The starting design was a 64-residue minibinder whose three helices lay against the small subunit of phosphomevalonate dehydratase.

Target sequence: MSKRSRRVVTYRCRGLVKGRAMGEALVSSRPISFLGGVDPSSGVIVERGHDLEGLSVAGKVLIIPHGKGSTVGSYVLYSLAKRGLAPSAIVTVKVDLMTLTGCVISGITLLDGVPREALADIKCRSRVEVDGFKGLLKVHLG

Starting binder sequence: DMEEKRKELVRLAKRILKRTNGEFTPETREMFDKVAEILARLSDEEVDRLYDNQVRELEEEAAQ

Predicted structure:
Amino acid sequence: MSKRSRRVVTYRCRGLVKGRAMGEALVSSRPISFLGGVDPSSGVIVERGHDLEGLSVAGKVLIIPHGKGSTVGSYVLYSLAKRGLAPSAIVTVKVDLMTLTGCVISGITLLDGVPREALADIKCRSRVEVDGFKGLLKVHLG
Amino acid sequence: DMEEKRKELVRLAKRILKRTNGEFTPETREMFDKVAEILARLSDEEVDRLYDNQVRELEEEAAQ
Repeated sequence: MSKRSRRVVTYRCRGLVKGRAMGEALVSSRPISFLGGVDPSSGVIVERGHDLEGLSVAGKVLIIPHGKGSTVGSYVLYSLAKRGLAPSAIVTVKVDLMTLTGCVISGITLLDGVPREALADIKCRSRVEVDGFKGLLKVHLG
Repeated sequence: DMEEKRKELVRLAKRILKRTNGEFTPETREMFDKVAEILARLSDEEVDRLYDNQVRELEEEAAQ
């Protein structure tokens, strides 16, 4: 009658765009360019050779070192959000202006300051919770 | 000088307004007030990094 113990690992970060979100993790040590790297009509990562190529950001918690590109890429995030295909949250090591702007205008919860080691330690498809008010990333193991 | 960099980052962020059909609304203005508020809370070092990265990104776009 006993259940397996559920374990949660908590990373302390900084909440830049307030909100709360949960979903499956999409994790990479490589940055993402939304302009040219993500299909705006589907949310699928299309950058060739990217370790997340072929996966959709829609509804996921995207955990990356930072985004790439000018704020033109922020419009891609906004367009995804209007279509219901944006990430539920974005978590970064060090935020870039494109990602910051995109998250603010799209209402996407954003953390920065996650330890770079977390990019290697968090497994894709883990269930995660983001608290943009407290600056917490919680990862459910098992 | 740092105040000017923060203002320039907001201007760079606002370039997206020309891509969203050009309309400027009270809601849109409020969004960029939030961008400015967040940038004001960042350290000078973080602002310098954001500024330098954006200049580099724009230079790379122009060299395409």

Helix 1 rested on the target's Thr71, Tyr75 and Thr101, and helix 2 covered its hydrophobic Leu100, Val104 and Ile105. Helix 3 ran from target Arg14 to the target loop holding Gly69 and Ser70. All structures and outcomes here were computed, with verdicts drawn from predicted interface scores and no affinity measured.

Round 1 tested R19K/E59A. Binder Arg19 lay against target Val72 and Tyr75, while binder Glu59 had no lasting contact. The predicted effect was neutral, and neither edit was kept. The lysine retained only Val72, suggesting that this position's contact with Tyr75 mattered little.

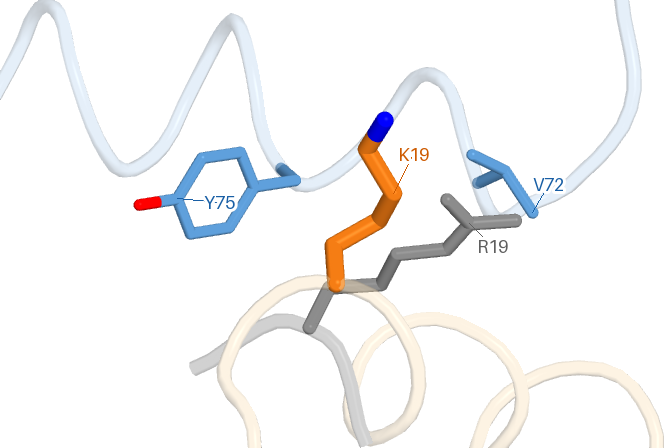
R19K is shown beside target Val72 and Tyr75, with the old side chain gray, the new one orange and target residues blue. These views use one predicted model apiece and draw its polar contacts as dashes; the description keeps to bonds found in a majority of the models.

In round 2, R49F/Q54W replaced an arginine that hydrogen-bonded to the backbone of target Val95 and a glutamine bonded to that of target Gly69. Computed binding went down sharply. Both rings found contacts, the tryptophan spanning target Lys68, Thr71 and Asp96 to Met98, but these apparently could not replace the two lost hydrogen bonds.

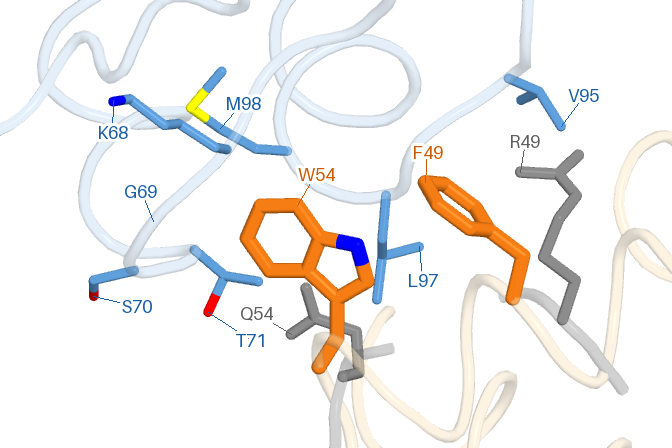
Q54W and R49F are shown with target Gly69, Thr71, Val95 and Leu97.

Round 3, R19N/I38E, changed binder Arg19 along with an isoleucine nestled against target Leu16 and Leu100. The variant was far inferior by the score. The asparagine made no stable contact, the glutamate moved to target Val104, and the binder shifted. A charge probably fitted poorly between two leucines.

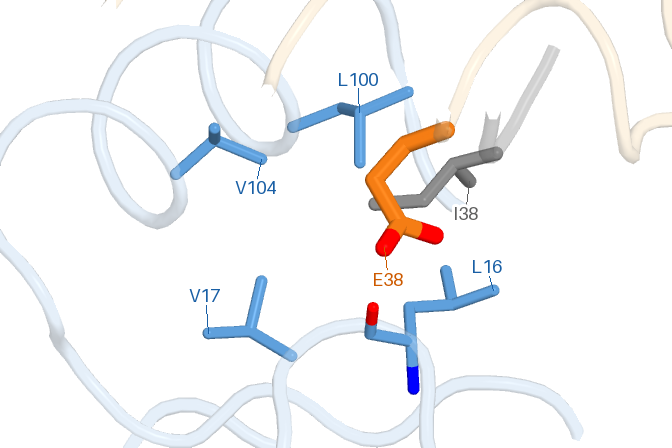
I38E is shown with target Leu16, Val17, Leu100 and Val104.

Round 4 introduced L39F/E46P, where the leucine touched target Leu100 and the glutamate formed a salt bridge with target Arg14. The pair was predicted to be strongly deleterious, and the binder could not be placed reliably. Proline removed the charge and may have distorted helix 3, though the bulkier phenylalanine could also have contributed.

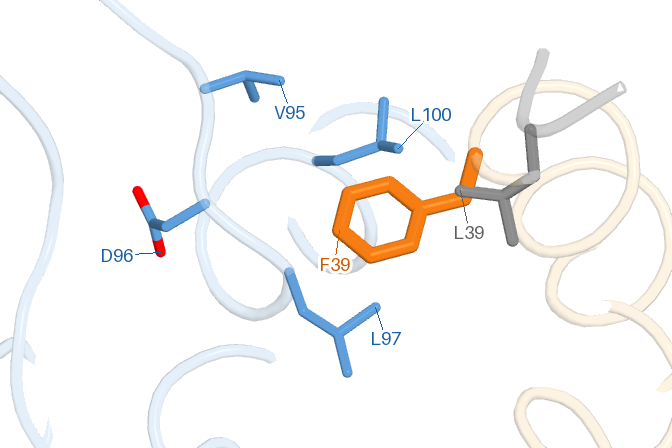
L39F is shown with target Val95, Asp96, Leu97 and Leu100.

In round 5, F32L/Q54H altered a phenylalanine that grazed target Thr101 and Ile105, and the glutamine engaging target Gly69 and Leu97. The predicted effect was negative. Neither replacement held a contact, and the loss of the Gly69 hydrogen bond was again a plausible cause.

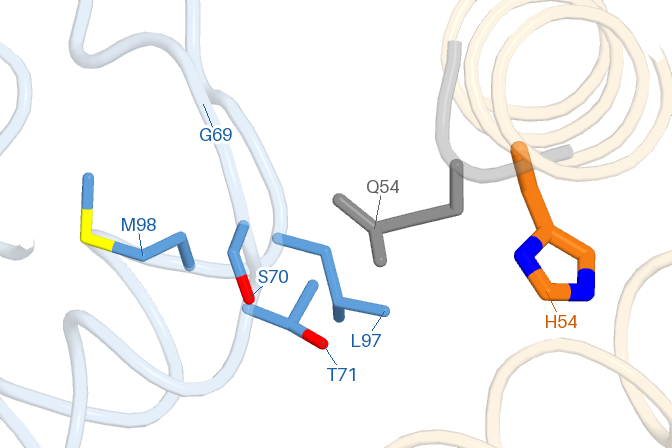
Q54H is shown with target Gly69, Ser70, Thr71 and Leu97.

Round 6 applied E8I/K34Q to a glutamate with no regular partner and a lysine that brushed target Val104. Computed binding went down. The glutamine settled against Val104, the isoleucine stayed free, and helix 1 exchanged some contacts. These changes offered no clear explanation.

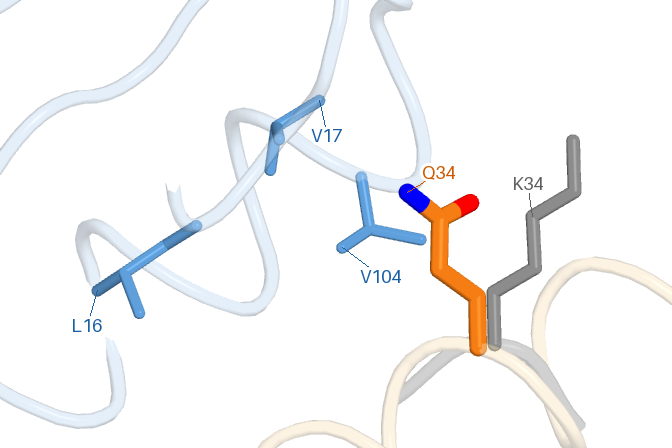
K34Q is shown with target Leu16, Val17 and Val104.

Round 7, L9K/E57D, involved a leucine in faint contact with target Leu97 and a glutamate bonded to the backbone of target Gly69. The predicted effect was strongly negative. The aspartate kept that bond, but the lysine found no partner and the binder moved. A charge near hydrophobic Leu97 may have been unfavorable.

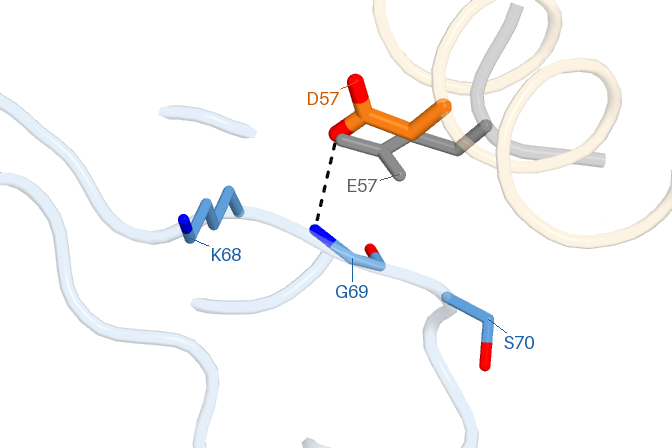
E57D is shown with target Lys68, Gly69 and Ser70.

Round 8 made I16G/N21L, still on the starting design. The isoleucine leaned on target Ser74, Tyr75 and Ile105, whereas the asparagine had no persistent contact. The variant was superior by the score and became the best design so far. The glycine only skimmed target Thr71 and Val72, binder Leu17 took over the isoleucine's partners, and the new leucine reached target Tyr78. Removing bulk may have let helix 1 seat better, but the two edits were not tested separately.

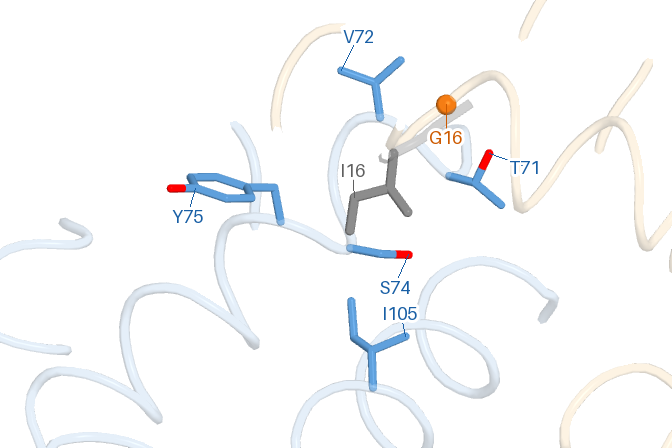
I16G is shown with target Thr71, Val72, Ser74, Tyr75 and Ile105.

In round 9, G16Q/E61Y replaced that glycine and a glutamate hydrogen-bonded to target Ser70. Computed binding went far down from the best design so far. The glutamine bonded to target Thr71, but the tyrosine lost Ser70, and binder Leu9, Leu12 and Ala13 all gave up contacts. Crowding under helix 1 and a weaker hold on the loop were both possible causes.

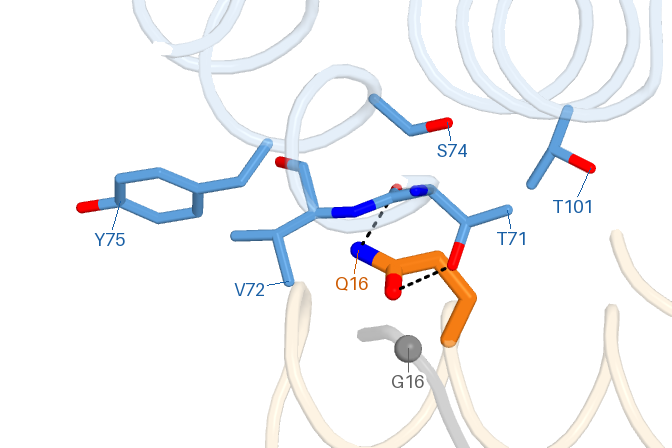
G16Q is shown with target Thr71, Val72, Ser74, Tyr75 and Thr101.

Round 10 tested L17T/L50W. Binder Leu17 covered target Ser74, Tyr75 and Ile105, and binder Leu50 adjoined target Asp96. The edits were predicted to be highly deleterious. The threonine lost contact, probably being too short. The tryptophan spread over target Val95, Leu97 and Leu100 and may have displaced binder Gln54, whose hydrogen bonds to the target backbone disappeared.

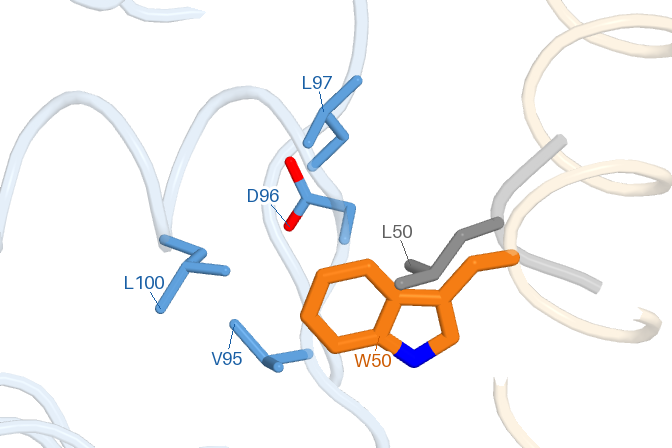
L50W is shown with target Val95, Asp96, Leu97 and Leu100.

Round 11, A13S/L42M, changed an alanine lying against target Thr101 and a loop leucine that scarcely reached target Arg14. Computed binding went up, and both edits were carried forward. The serine added a hydrogen bond to Thr101, the methionine met target Leu16, and binder Leu17 and Thr20 gained target Thr101 and Tyr78, respectively. Either the small hydroxyl partner or the longer hydrophobic chain could have supplied the gain.

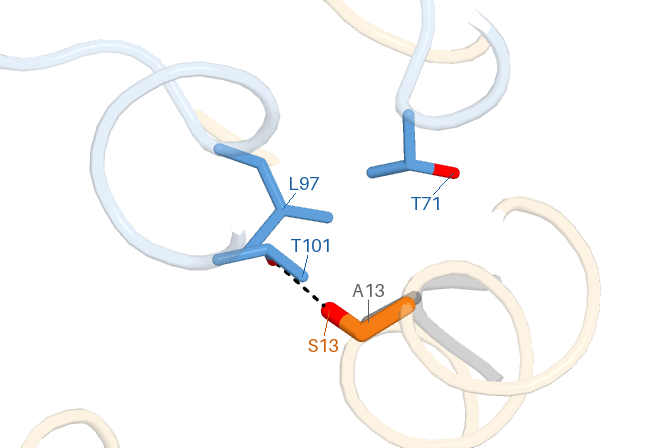
A13S is shown with target Thr71, Leu97 and Thr101.

In round 12, L58E/E59A replaced a leucine resting on target Ser70 and the unengaged glutamate next to it. By the score, the result was inferior to the best design so far. The new glutamate bonded to the backbone of target Thr71, but binder Ser13 lost its bond to target Thr101 and binder Leu17 lost some packing. Because E59A had belonged to a neutral pair, L58E was the likelier cause.

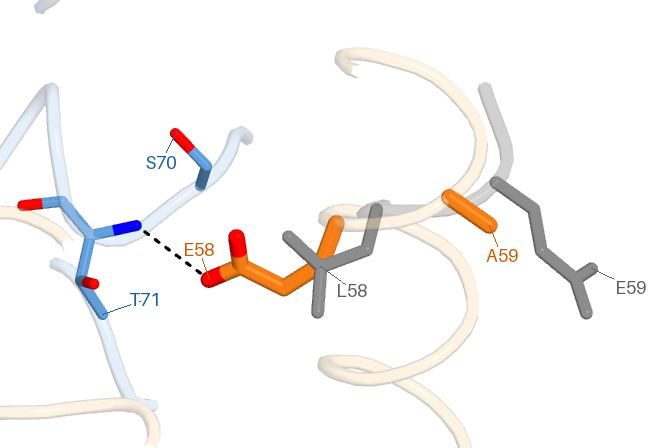
L58E and E59A are shown with target Ser70 and Thr71.

Round 13, M31V/L58E, combined the same leucine edit with replacement of a methionine touching target Ile105. The predicted effect was negative. The valine contacted target Val104 and Ile105, and the glutamate again bonded to target Thr71 while binder Ser13 lost its hydrogen bond. Contacts with target Tyr78 also went, suggesting that the added bond came at the expense of helix 1.

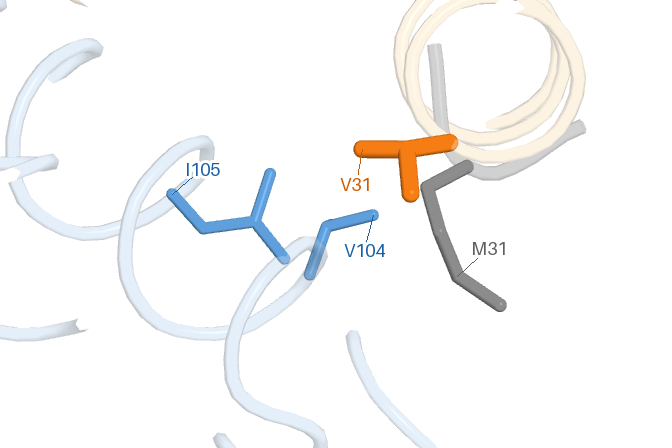
M31V is shown with target Val104 and Ile105.

Round 14 introduced L12M/R19K. The leucine bonded through its backbone to target Thr71, and the arginine by now had no stable partner. Computed binding was essentially unchanged, and the edits were dropped. The methionine preserved the bond, as expected for a backbone interaction, and the lysine remained free.

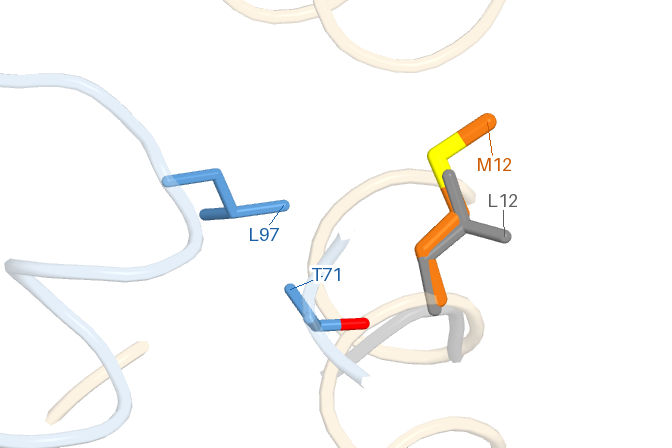
L12M is shown with target Thr71 and Leu97.

In round 15, L12M/G16A changed that leucine together with the glycine near target Thr71 and Val72. The pair was predicted to be deleterious. The backbone bond survived, and the alanine pressed against both target residues. Since L12M had been tolerated in round 14, even a methyl group at binder position 16 appeared to be too much.

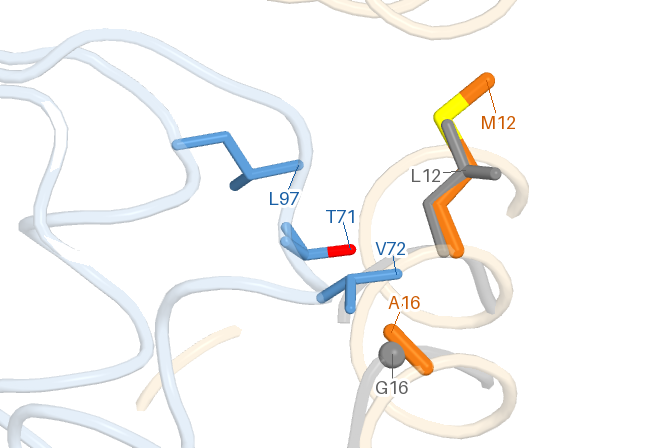
G16A and L12M are shown with target Thr71, Val72 and Leu97.

Round 16, L12Q/L50N, put amides in place of the leucines at target Thr71 and Asp96. The variant was inferior by the score. Both contacts persisted, and the asparagine bonded to the backbone of target Leu97. However, binder Ser13 lost its bond to target Thr101, and binder Leu17 left target Ser74 and Tyr75. A new polar contact again seemed not to repay the disturbance of helix 1.

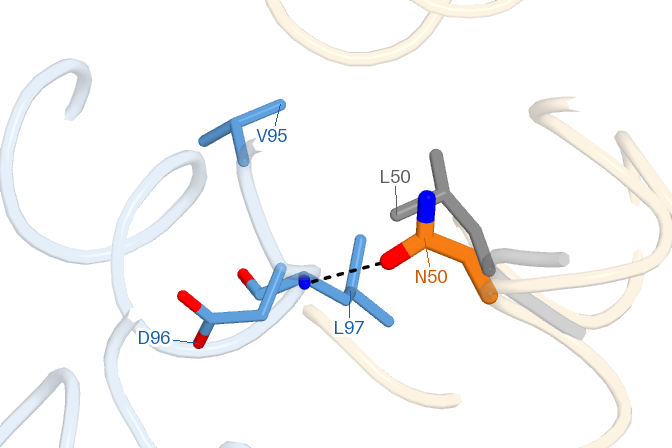
L50N is shown with target Val95, Asp96 and Leu97.

The best design overall came from round 11 and carried A13S/I16G/N21L/L42M. It was far superior to the start by the score, and its interface was predicted with confidence.

Final binder sequence: DMEEKRKELVRLSKRGLKRTLGEFTPETREMFDKVAEILARMSDEEVDRLYDNQVRELEEEAAQ

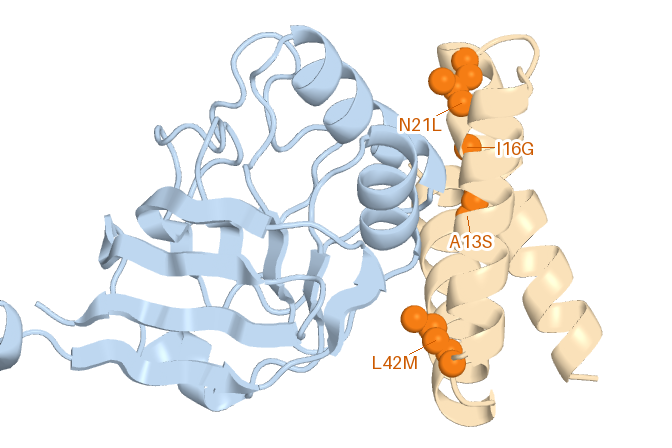
The final complex is shown with the target pale blue, the binder pale orange and side chains that differ from the start as orange spheres.

Overall, the predictions favored a binder with helix 1 fitted closely to the target. That meant glycine at position 16, Leu17 over target Tyr75 and Ile105, a small hydrogen-bonding Ser13 at target Thr101, and hydrophobic Leu21 at target Tyr78. Nonpolar binder residues at 31, 32, 35, 38 and 42 covered the target's Leu16, Leu100, Val104 and Ile105. Helix 3 supplied polar anchors, with Glu46 at target Arg14, Arg49 at the backbone of target Val95, and Gln54, Glu57 and Glu61 along target Gly69 to Thr71.

Conservative edits at binder positions 12 and 19 were tolerated. The predictions disfavored variants with a side chain at 16, threonine at 17, charge at 9, 38 or 58, tryptophan or asparagine at 50, or aromatic rings or proline in place of the polar anchors. Because every round changed two residues, each of these single-position preferences remained an inference.